Client: The target is a DUF2807 domain-containing protein from Acidobacteriota.

Target sequence: MKLTITLLLALLLTGCGHMKDFGDEVVGSGAIKTEKRAVSAFKTIDASGAFDVEVVCGKEPGLELEGDDNILPLVKTEVRGDTLYLKSEKSYSVKNSIRVRLTVQNLEGIASSGATSFRVTAIKNEKMKVDISGASSINLSGETKTLDMDLSGASKVDTESLRAERVSIDMSGAGKANVYASEELNAEVSGAGSVTYSGNPKTVNPKVSGVGSVSRKST

Starting nanobody, numbered sequentially along the chain: DVQLVESGGGLVQAGGSLGLSCAASGTIYKILAMGWYRQAPGKQREMVATSLDDGDTFYADSAKGRFTISRDNAKNTVYLQMNSLKPEDTAVYYCNYMILHRNMKVGEYWGQGTQVTVSS

Structure prediction before any mutation:
């Protein structure tokens, strides 16, 4: 089996993230239901499954699931500390994505190690952190002072509608990011992809050691 | 499980061309990215070219204009066409796949490597 090779002596090691796919999958019923769940306050979301997550900030904590009636029981939703954890106990196959609709007073972070898309609106905070090690699409809107993104998986990030003063991006994975920064952009691309920015920041500090670019959006 | 099989390496004179291929086999739900890396003697491994699942491609400056990455999705195969080769392109070339599995986890996989030698 092949592994990551750091020297000329290549290791034929296994890939990472192996799983039992065949025979463990639950097929969705096609009977869609909506389910509300009680949730305490949180500031961060950690998703390790396949979800379509929508968050509206500036409201009391709320959680509603929508999906196949036989899949929703597999979806775990739990707040520990300041973090809401979203995960699935088993692999599943569905025609329509499992939707998670959240409300929360303030959101300061999202992390995804699965295949989850996020759409977060009405952000108004001092800091926002994004950590993608899975395969995610991210859309953020509102305002923040600092936006800090660590993109080590496969990502498509659109934060052009998130009015940030300072943006820091570390792209070691594969993907694309479209951001807004009014004061400062620090962008490192050691993986594969592009960072496009708007907002006319006073300082732009790009570092491209991988394959890709950091460039201002064409008007 | 996923296995990557590289082919197409060899010896070529400076100014010549060489095509590499890498086929992925096994249980594959979705390929997120395909790419080529290389490692010359005494140097760190470096990216050469990457193809994203949306068709976008990215190249290292040293490869731009001379190398072309392409893919055949039906065969889960990525190619690297290398033209106008230079002695500095001498290295072991590795393919790299980023794959989404049915349990929604992302795995990264590497080929065994294929030697490319460019003589002056």
């Amino acid at each position: 089996m092949k592994l990551t090779i750091t020297l000329l002596l290549a290791l034929l090691l296994t890939g990472c993230g192996h799983m039992k796919d065949f025979g463990d999958e639950v097929v969705g019923s096609g009977a869609i239901k909506t389910e509300k769940r009680a949730v305490s306050a949180f500031k961060t979301i950690d998703a390790s499954g396949a979800f379509d997550v929508e968050v509206v900030c500036g409201k009391e904590p709320g959680l509603e699931l929508e999906g196949d009636d036989n899949i929703l029981p597999l979806v775990k939703t739990e707040v520990r500390g300041d973090t809401l954890y979203l995960k699935s106990e088993k692999s599943y196959s569905v025609k329509n994505s499992i939707r998670v609709r959240l409300t929360v007073q303030n959101l300061e972070g999202i992390a995804s190690s699965g295949a989850t898309s996020f759409r977060v609106t009405a952000i108004k905070n001092e800091k926002m952190k994004v950590d993608i090690s899975g395969a995610s699409s991210i859309n953020l809107s509102g305002e923040t002072k600092t936006l800090d993104m660590d993109l080590s998986g496969a990502s498509k990030v659109d934060t052009e509608s998130l009015r940030a003063e300072r943006v820091s991006i570390d792209m070691s994975g594969a993907g694309k990011a479209n951001v807004y920064a009014s004061e400062e952009l620090n962008a490192e691309v050691s993986g594969a992809g592009s960072v496009t920015y708007s907002g006319n920041p006073k300082t732009v500090n790009p570092k491209v050691s991988g394959v890709g670019s950091v460039s201002r959006k064409s008007t | 499980d996923v296995q990557l099989v590289e082919s197409g390496g060899g010896l070529v004179q400076a100014g010549g061309s060489l095509g590499l291929s890498c086929a992925a086999s096994g249980t594959i739900y979705k390929i997120l990215a395909m790419g080529w890396y290389r490692q010359a003697p005494g140097k760190q491994r470096e990216m050469v070219a990457t193809s994203l699942d949306d068709g976008d491609t990215f190249y290292a400056d040293s490869a731009k204009g001379r190398f072309t990455i392409s893919r055949d999705n039906a065969k889960n195969t990525v190619y690297l066409q290398m033209n106008s080769l230079k002695p500095e392109d001498t290295a072991v070339y590795y393919c790299n796949y980023m794959i989404l599995h049915r349990n929604m986890k992302v795995g990264e996989y590497w080929g065994q490597g294929t030697q490319v030698t460019v003589s002056s």

Consultant: Every structure and outcome here is predicted, not measured.

Client: The first step is H101R/N103F in the binder's CDR3. H101 has no steady contact, and N103 grazes target S91. What happens?

Consultant: The pair is predicted to destabilize the complex. R101 finds no steady partner, while F103 packs against target K90 and S91 and hydrogen-bonds to S91 through backbone. The pose shifts, but these contacts don't explain the loss.

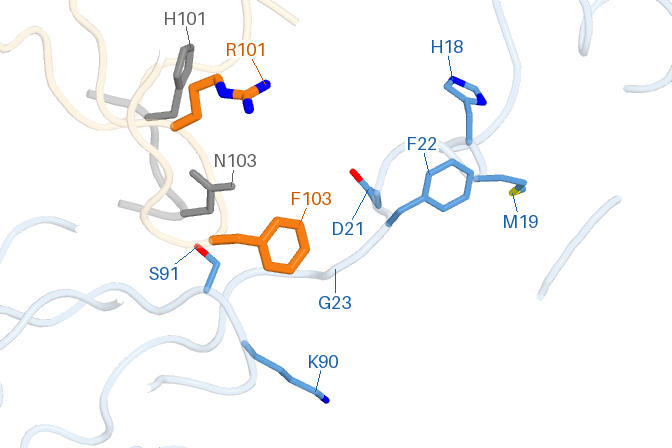
H101R/N103F near target K90 and S91, with old side chains gray, new ones orange and target residues blue. Dashes in these pictures mark polar contacts in a single prediction; only those that persist from model to model count as bonds in the text.

Client: What about L52F in CDR2, where leucine rests on target A174 and G175?

Consultant: It is predicted to destabilize the complex greatly, and no reliable pose emerges. A rigid ring probably fits poorly so close to the target's backbone.

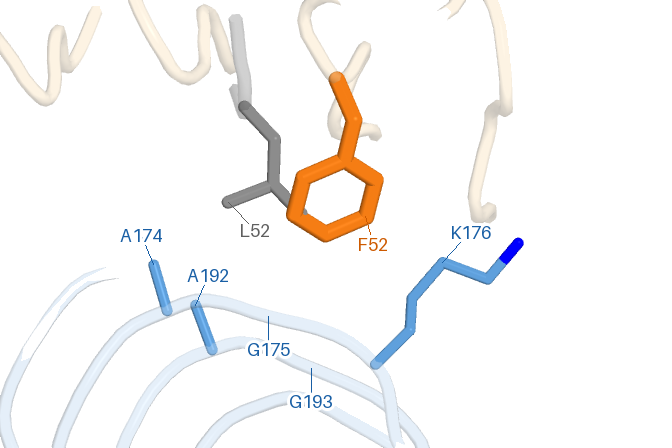
L52F with target A174, G175 and K176.

Client: And Y59R? This CDR2 tyrosine only brushes target V211.

Consultant: Predicted stability is about the same. The pose shifts, but arginine also just brushes V211, suggesting a peripheral position.

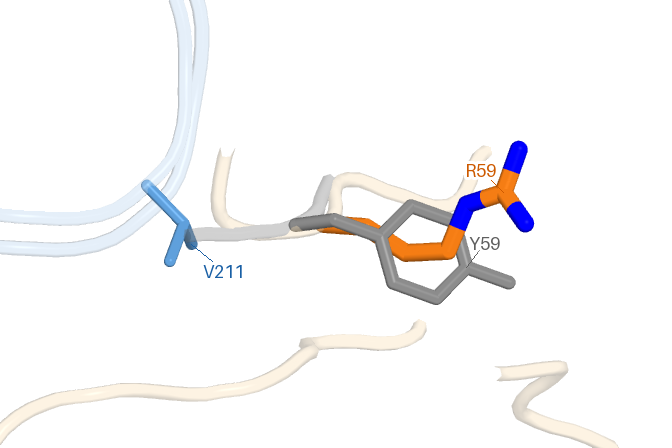
Y59R beside target V211.

Client: Binder D54, in CDR2, forms a salt bridge with target K176. What does D54W do?

Consultant: The model predicts strong destabilization. Tryptophan lies against target A154, S155, K156 and G175, the pose shifts, and binder F58 leaves target V211. The new packing apparently cannot replace the charge pair.

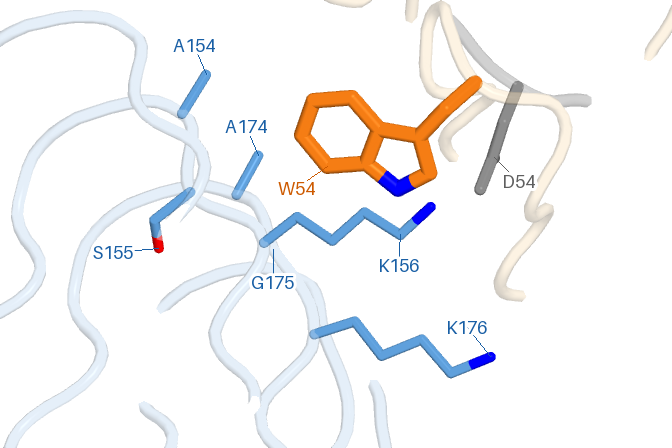
D54W with target A154, S155, K156, G175 and K176.

Client: How does Y59K fare, at that light contact with target V211?

Consultant: It leaves predicted stability essentially unchanged. Lysine skims V211, and binder F58 loses target S194 as the pose moves. Positive charge seems to offer nothing here.

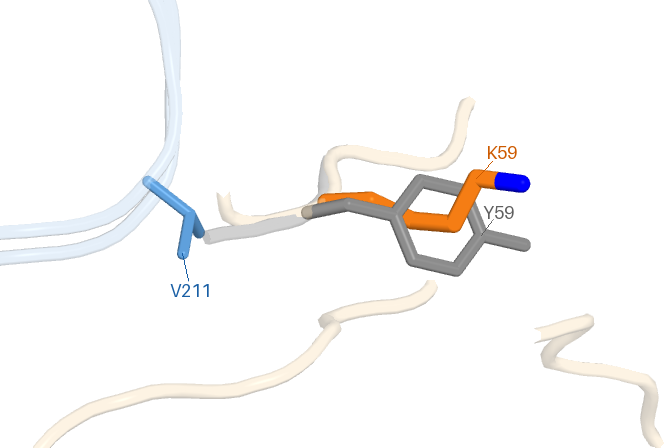
Y59K beside target V211.

Client: Binder L100, in CDR3, packs against target A115. What about L100G?

Consultant: A large destabilization is predicted, with no dependable pose. Glycine removes the hydrophobic side chain and may also loosen the loop.

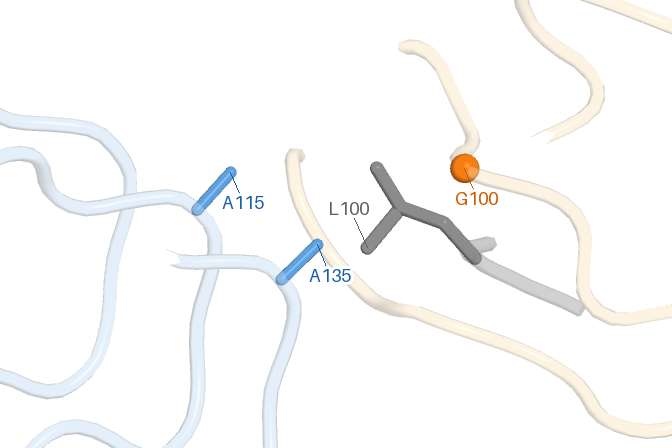
L100G with target A115 and A135.

Client: Next is D54Y/R102P. Binder D54 pairs with target K176, and R102 with target E25.

Consultant: Together they are predicted to destabilize the complex severely, leaving the pose uncertain. Both salt bridges become impossible, and proline constrains CDR3, so I can't apportion the loss.

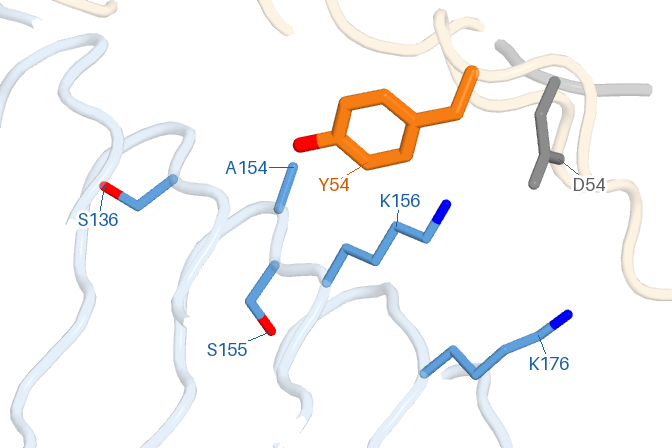
D54Y, from this pair, with target K156 and K176.

Client: And N103G, where asparagine grazes target S91?

Consultant: This is predicted to destabilize the complex sharply, without a trustworthy pose. So faint a contact doesn't explain that; perhaps glycine makes CDR3 too flexible.

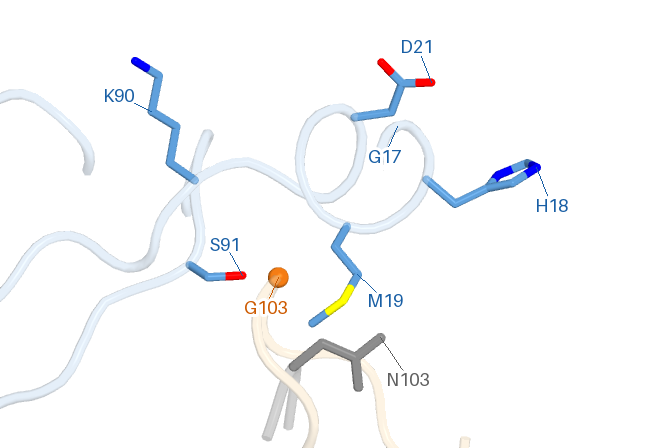
N103G with target K90 and S91.

Client: What about F58Y/Y59S? Binder F58 covers target G193, S194, V211 and G212, while Y59 brushes V211.

Consultant: The pair is predicted to stabilize the complex and becomes the running best. Y58 keeps that packing and adds a hydrogen bond to S194, while S59 stays marginal. The pose shifts, and binder M98 reaches target A174. The tyrosine hydroxyl is a plausible cause, though neither substitution is tested alone.

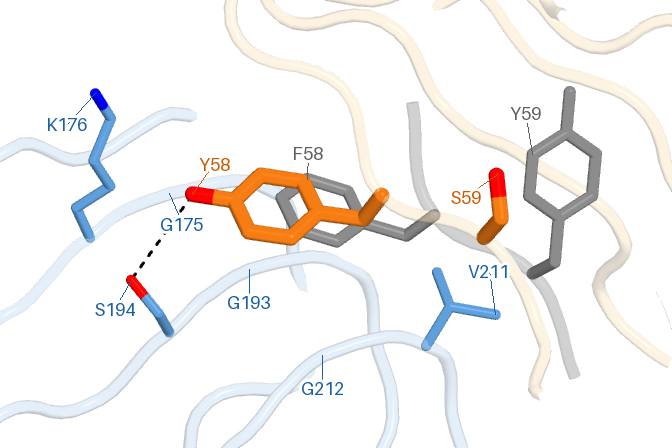
F58Y/Y59S with target G193, S194, V211 and G212.

Client: From there, what does Y58D do to the ring's place on that patch and its bond to target S194?

Consultant: Heavy destabilization is predicted, and no clear pose remains. Short, charged aspartate probably cannot cover a glycine-rich surface as a flat ring does.

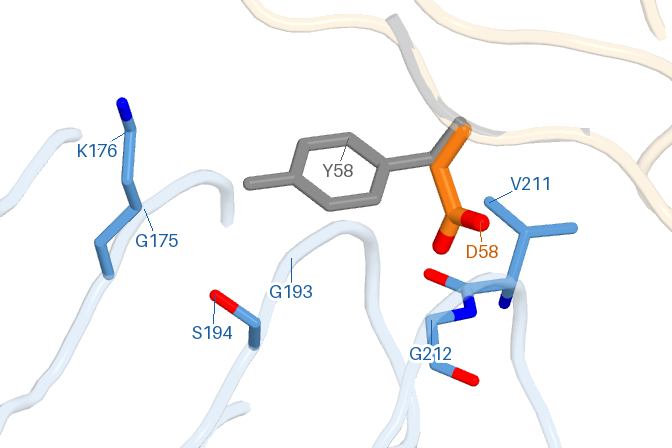
Y58D laid onto the earlier pose, with target G193, S194, V211 and G212.

Client: How about N103S, again at the faint contact with target S91?

Consultant: It is predicted to stabilize the complex, so it joins the running best. Serine still only grazes S91, and a salt bridge from binder D53 to target K156 disappears, so contacts don't explain the gain. Serine may suit the loop while being less flexible than glycine.

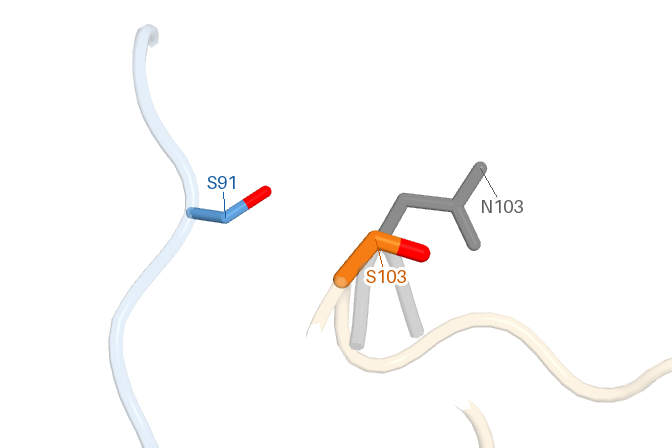
N103S beside target S91.

Client: Now L52H/Y58W. Binder L52 sits on target G175, and Y58 on G193, S194 and V211.

Consultant: The prediction is a greatly destabilized complex with no convincing pose. Histidine puts another ring at 52, and tryptophan enlarges 58 while removing its hydroxyl. Either could be responsible.

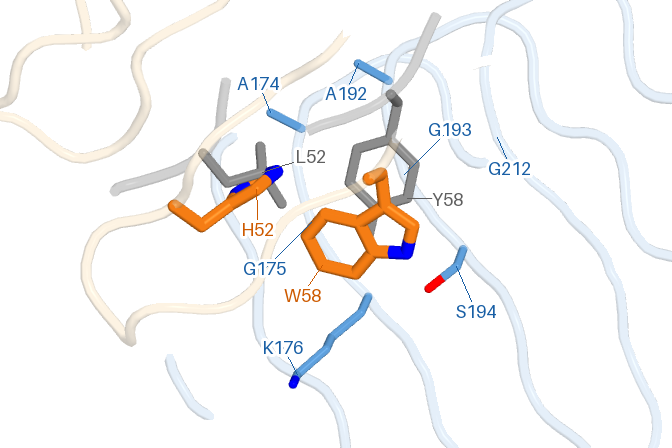
L52H/Y58W with target A174, G175, G193 and S194.

Client: And V106T in CDR3, where valine packs against target G134?

Consultant: It is predicted to destabilize the complex considerably. Threonine touches target G134 and A135 in a shifted pose. Its shape resembles valine's, so the likely cost is a hydroxyl in a nonpolar contact.

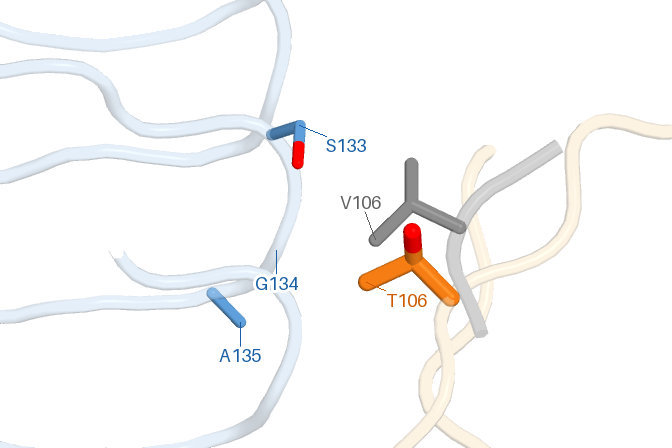
V106T with target S133, G134 and A135.

Client: Binder L32, in CDR1, lies against target A135 and A154. What about L32M?

Consultant: Destabilization is predicted. Methionine keeps both contacts, binder D53 regains target K156, and binder M104 touches target A115. None of that accounts for the loss, though branched leucine may fit more snugly.

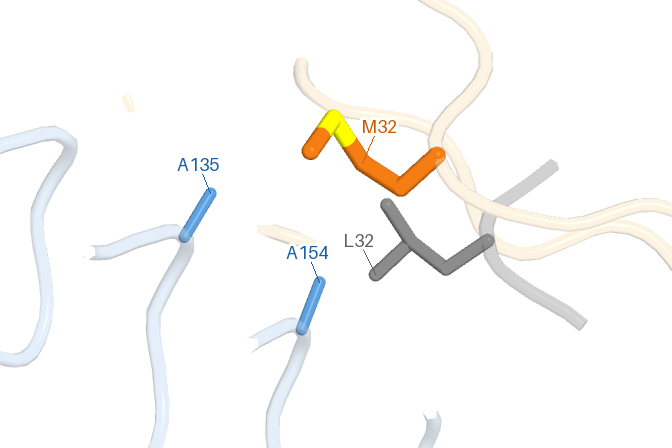
L32M with target A135 and A154.

Client: What does M104A do? This CDR3 methionine rests on target G49 and A50.

Consultant: It is predicted to stabilize the complex and is carried into the running best. Alanine keeps both contacts. Binder Y29 now packs against target K95, and binder R102 makes a backbone hydrogen bond with target V94, although it nears the like-charged K95 and binder L32 loses target A135. A smaller side chain may let the loop settle closer.

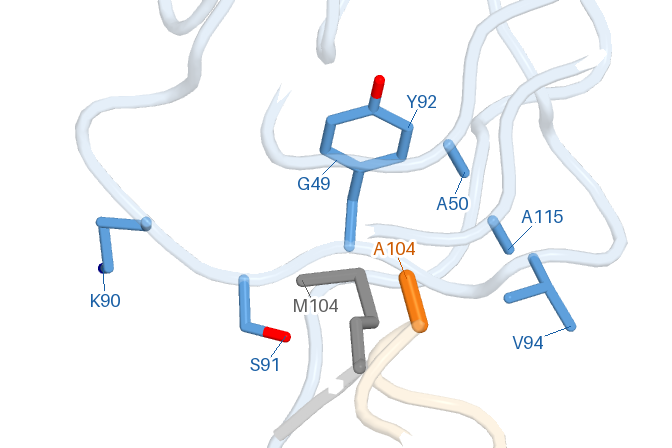
M104A with target G49, A50 and V94.

Client: And S59N, where serine skims target V211?

Consultant: Predicted stability holds about level, so S59 stays. Asparagine is just as peripheral, and the return of the salt bridge between binder D53 and target K156 brings no evident benefit.

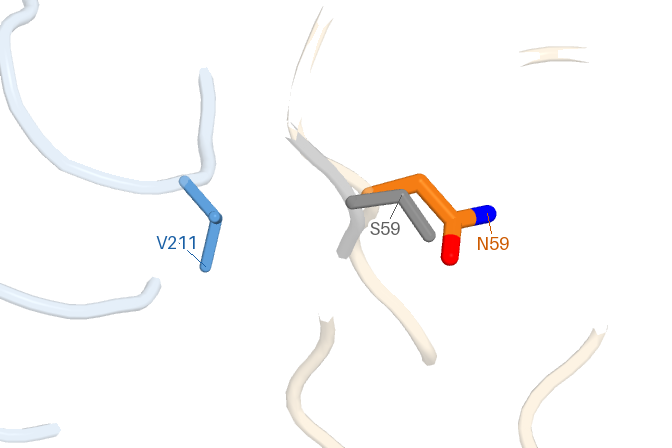
S59N beside target V211.

Client: What about T27Y/V106N? Binder T27, in CDR1, has no steady contact, and V106 packs against target G134 and A135.

Consultant: The pair is predicted to destabilize the complex substantially. Y27 grazes target K95, and N106 trades packing for a backbone hydrogen bond with A135. The pose shifts, gaining some contacts but pulling binder Y29 off target V94 and K95. Polarity at 106 may again be costly, though T27Y could contribute.

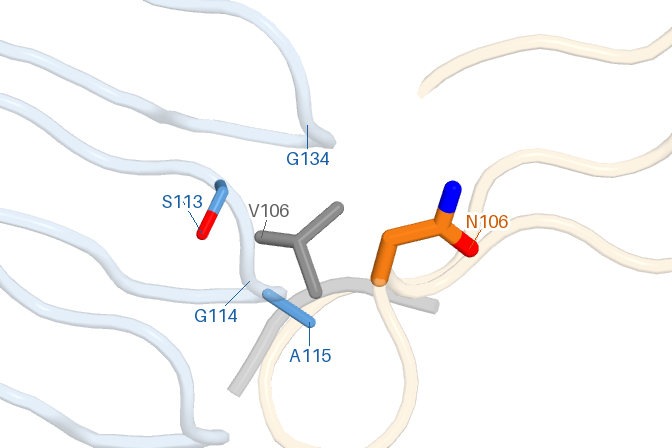
V106N, with the old binder laid onto the new pose, near target G114, A115 and G134.

Client: Which design is best overall?

Consultant: The one carrying F58Y/Y59S/N103S/M104A. Its modelled interface is confident, and the complex is predicted to be far more stable than at the start.

Final sequence: DVQLVESGGGLVQAGGSLGLSCAASGTIYKILAMGWYRQAPGKQREMVATSLDDGDTYSADSAKGRFTISRDNAKNTVYLQMNSLKPEDTAVYYCNYMILHRSAKVGEYWGQGTQVTVSS

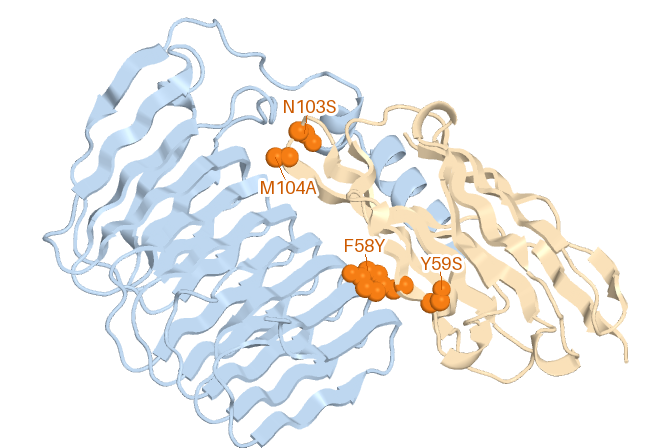
The final complex, with the target pale blue, the binder pale orange and changed side chains as orange spheres.

Client: So what does this target want from a binder?

Consultant: The predictions favor close nonpolar packing on its glycine- and alanine-rich face: binder L32 on target A154, L52 on G175, L100 on A115 and V106 on G134 and A135. Binder M47, T50 and M98 also pack there, but are untested. At binder 58, they favor tyrosine, which covers target G193, V211 and G212 and hydrogen-bonds to S194.

They also favor aspartate at binder 54, which joins D56 in pairing with target K176. In CDR3, small S103 and A104 do well beside R102, which contacts target E25 and V94. Binder 59 tolerates varied side chains.

The predictions argue against rings at binder 52 or 54, aspartate at 58, glycine at 100 or 103, and polar side chains at 106. Extra contacts alone do not ensure a more stable predicted complex.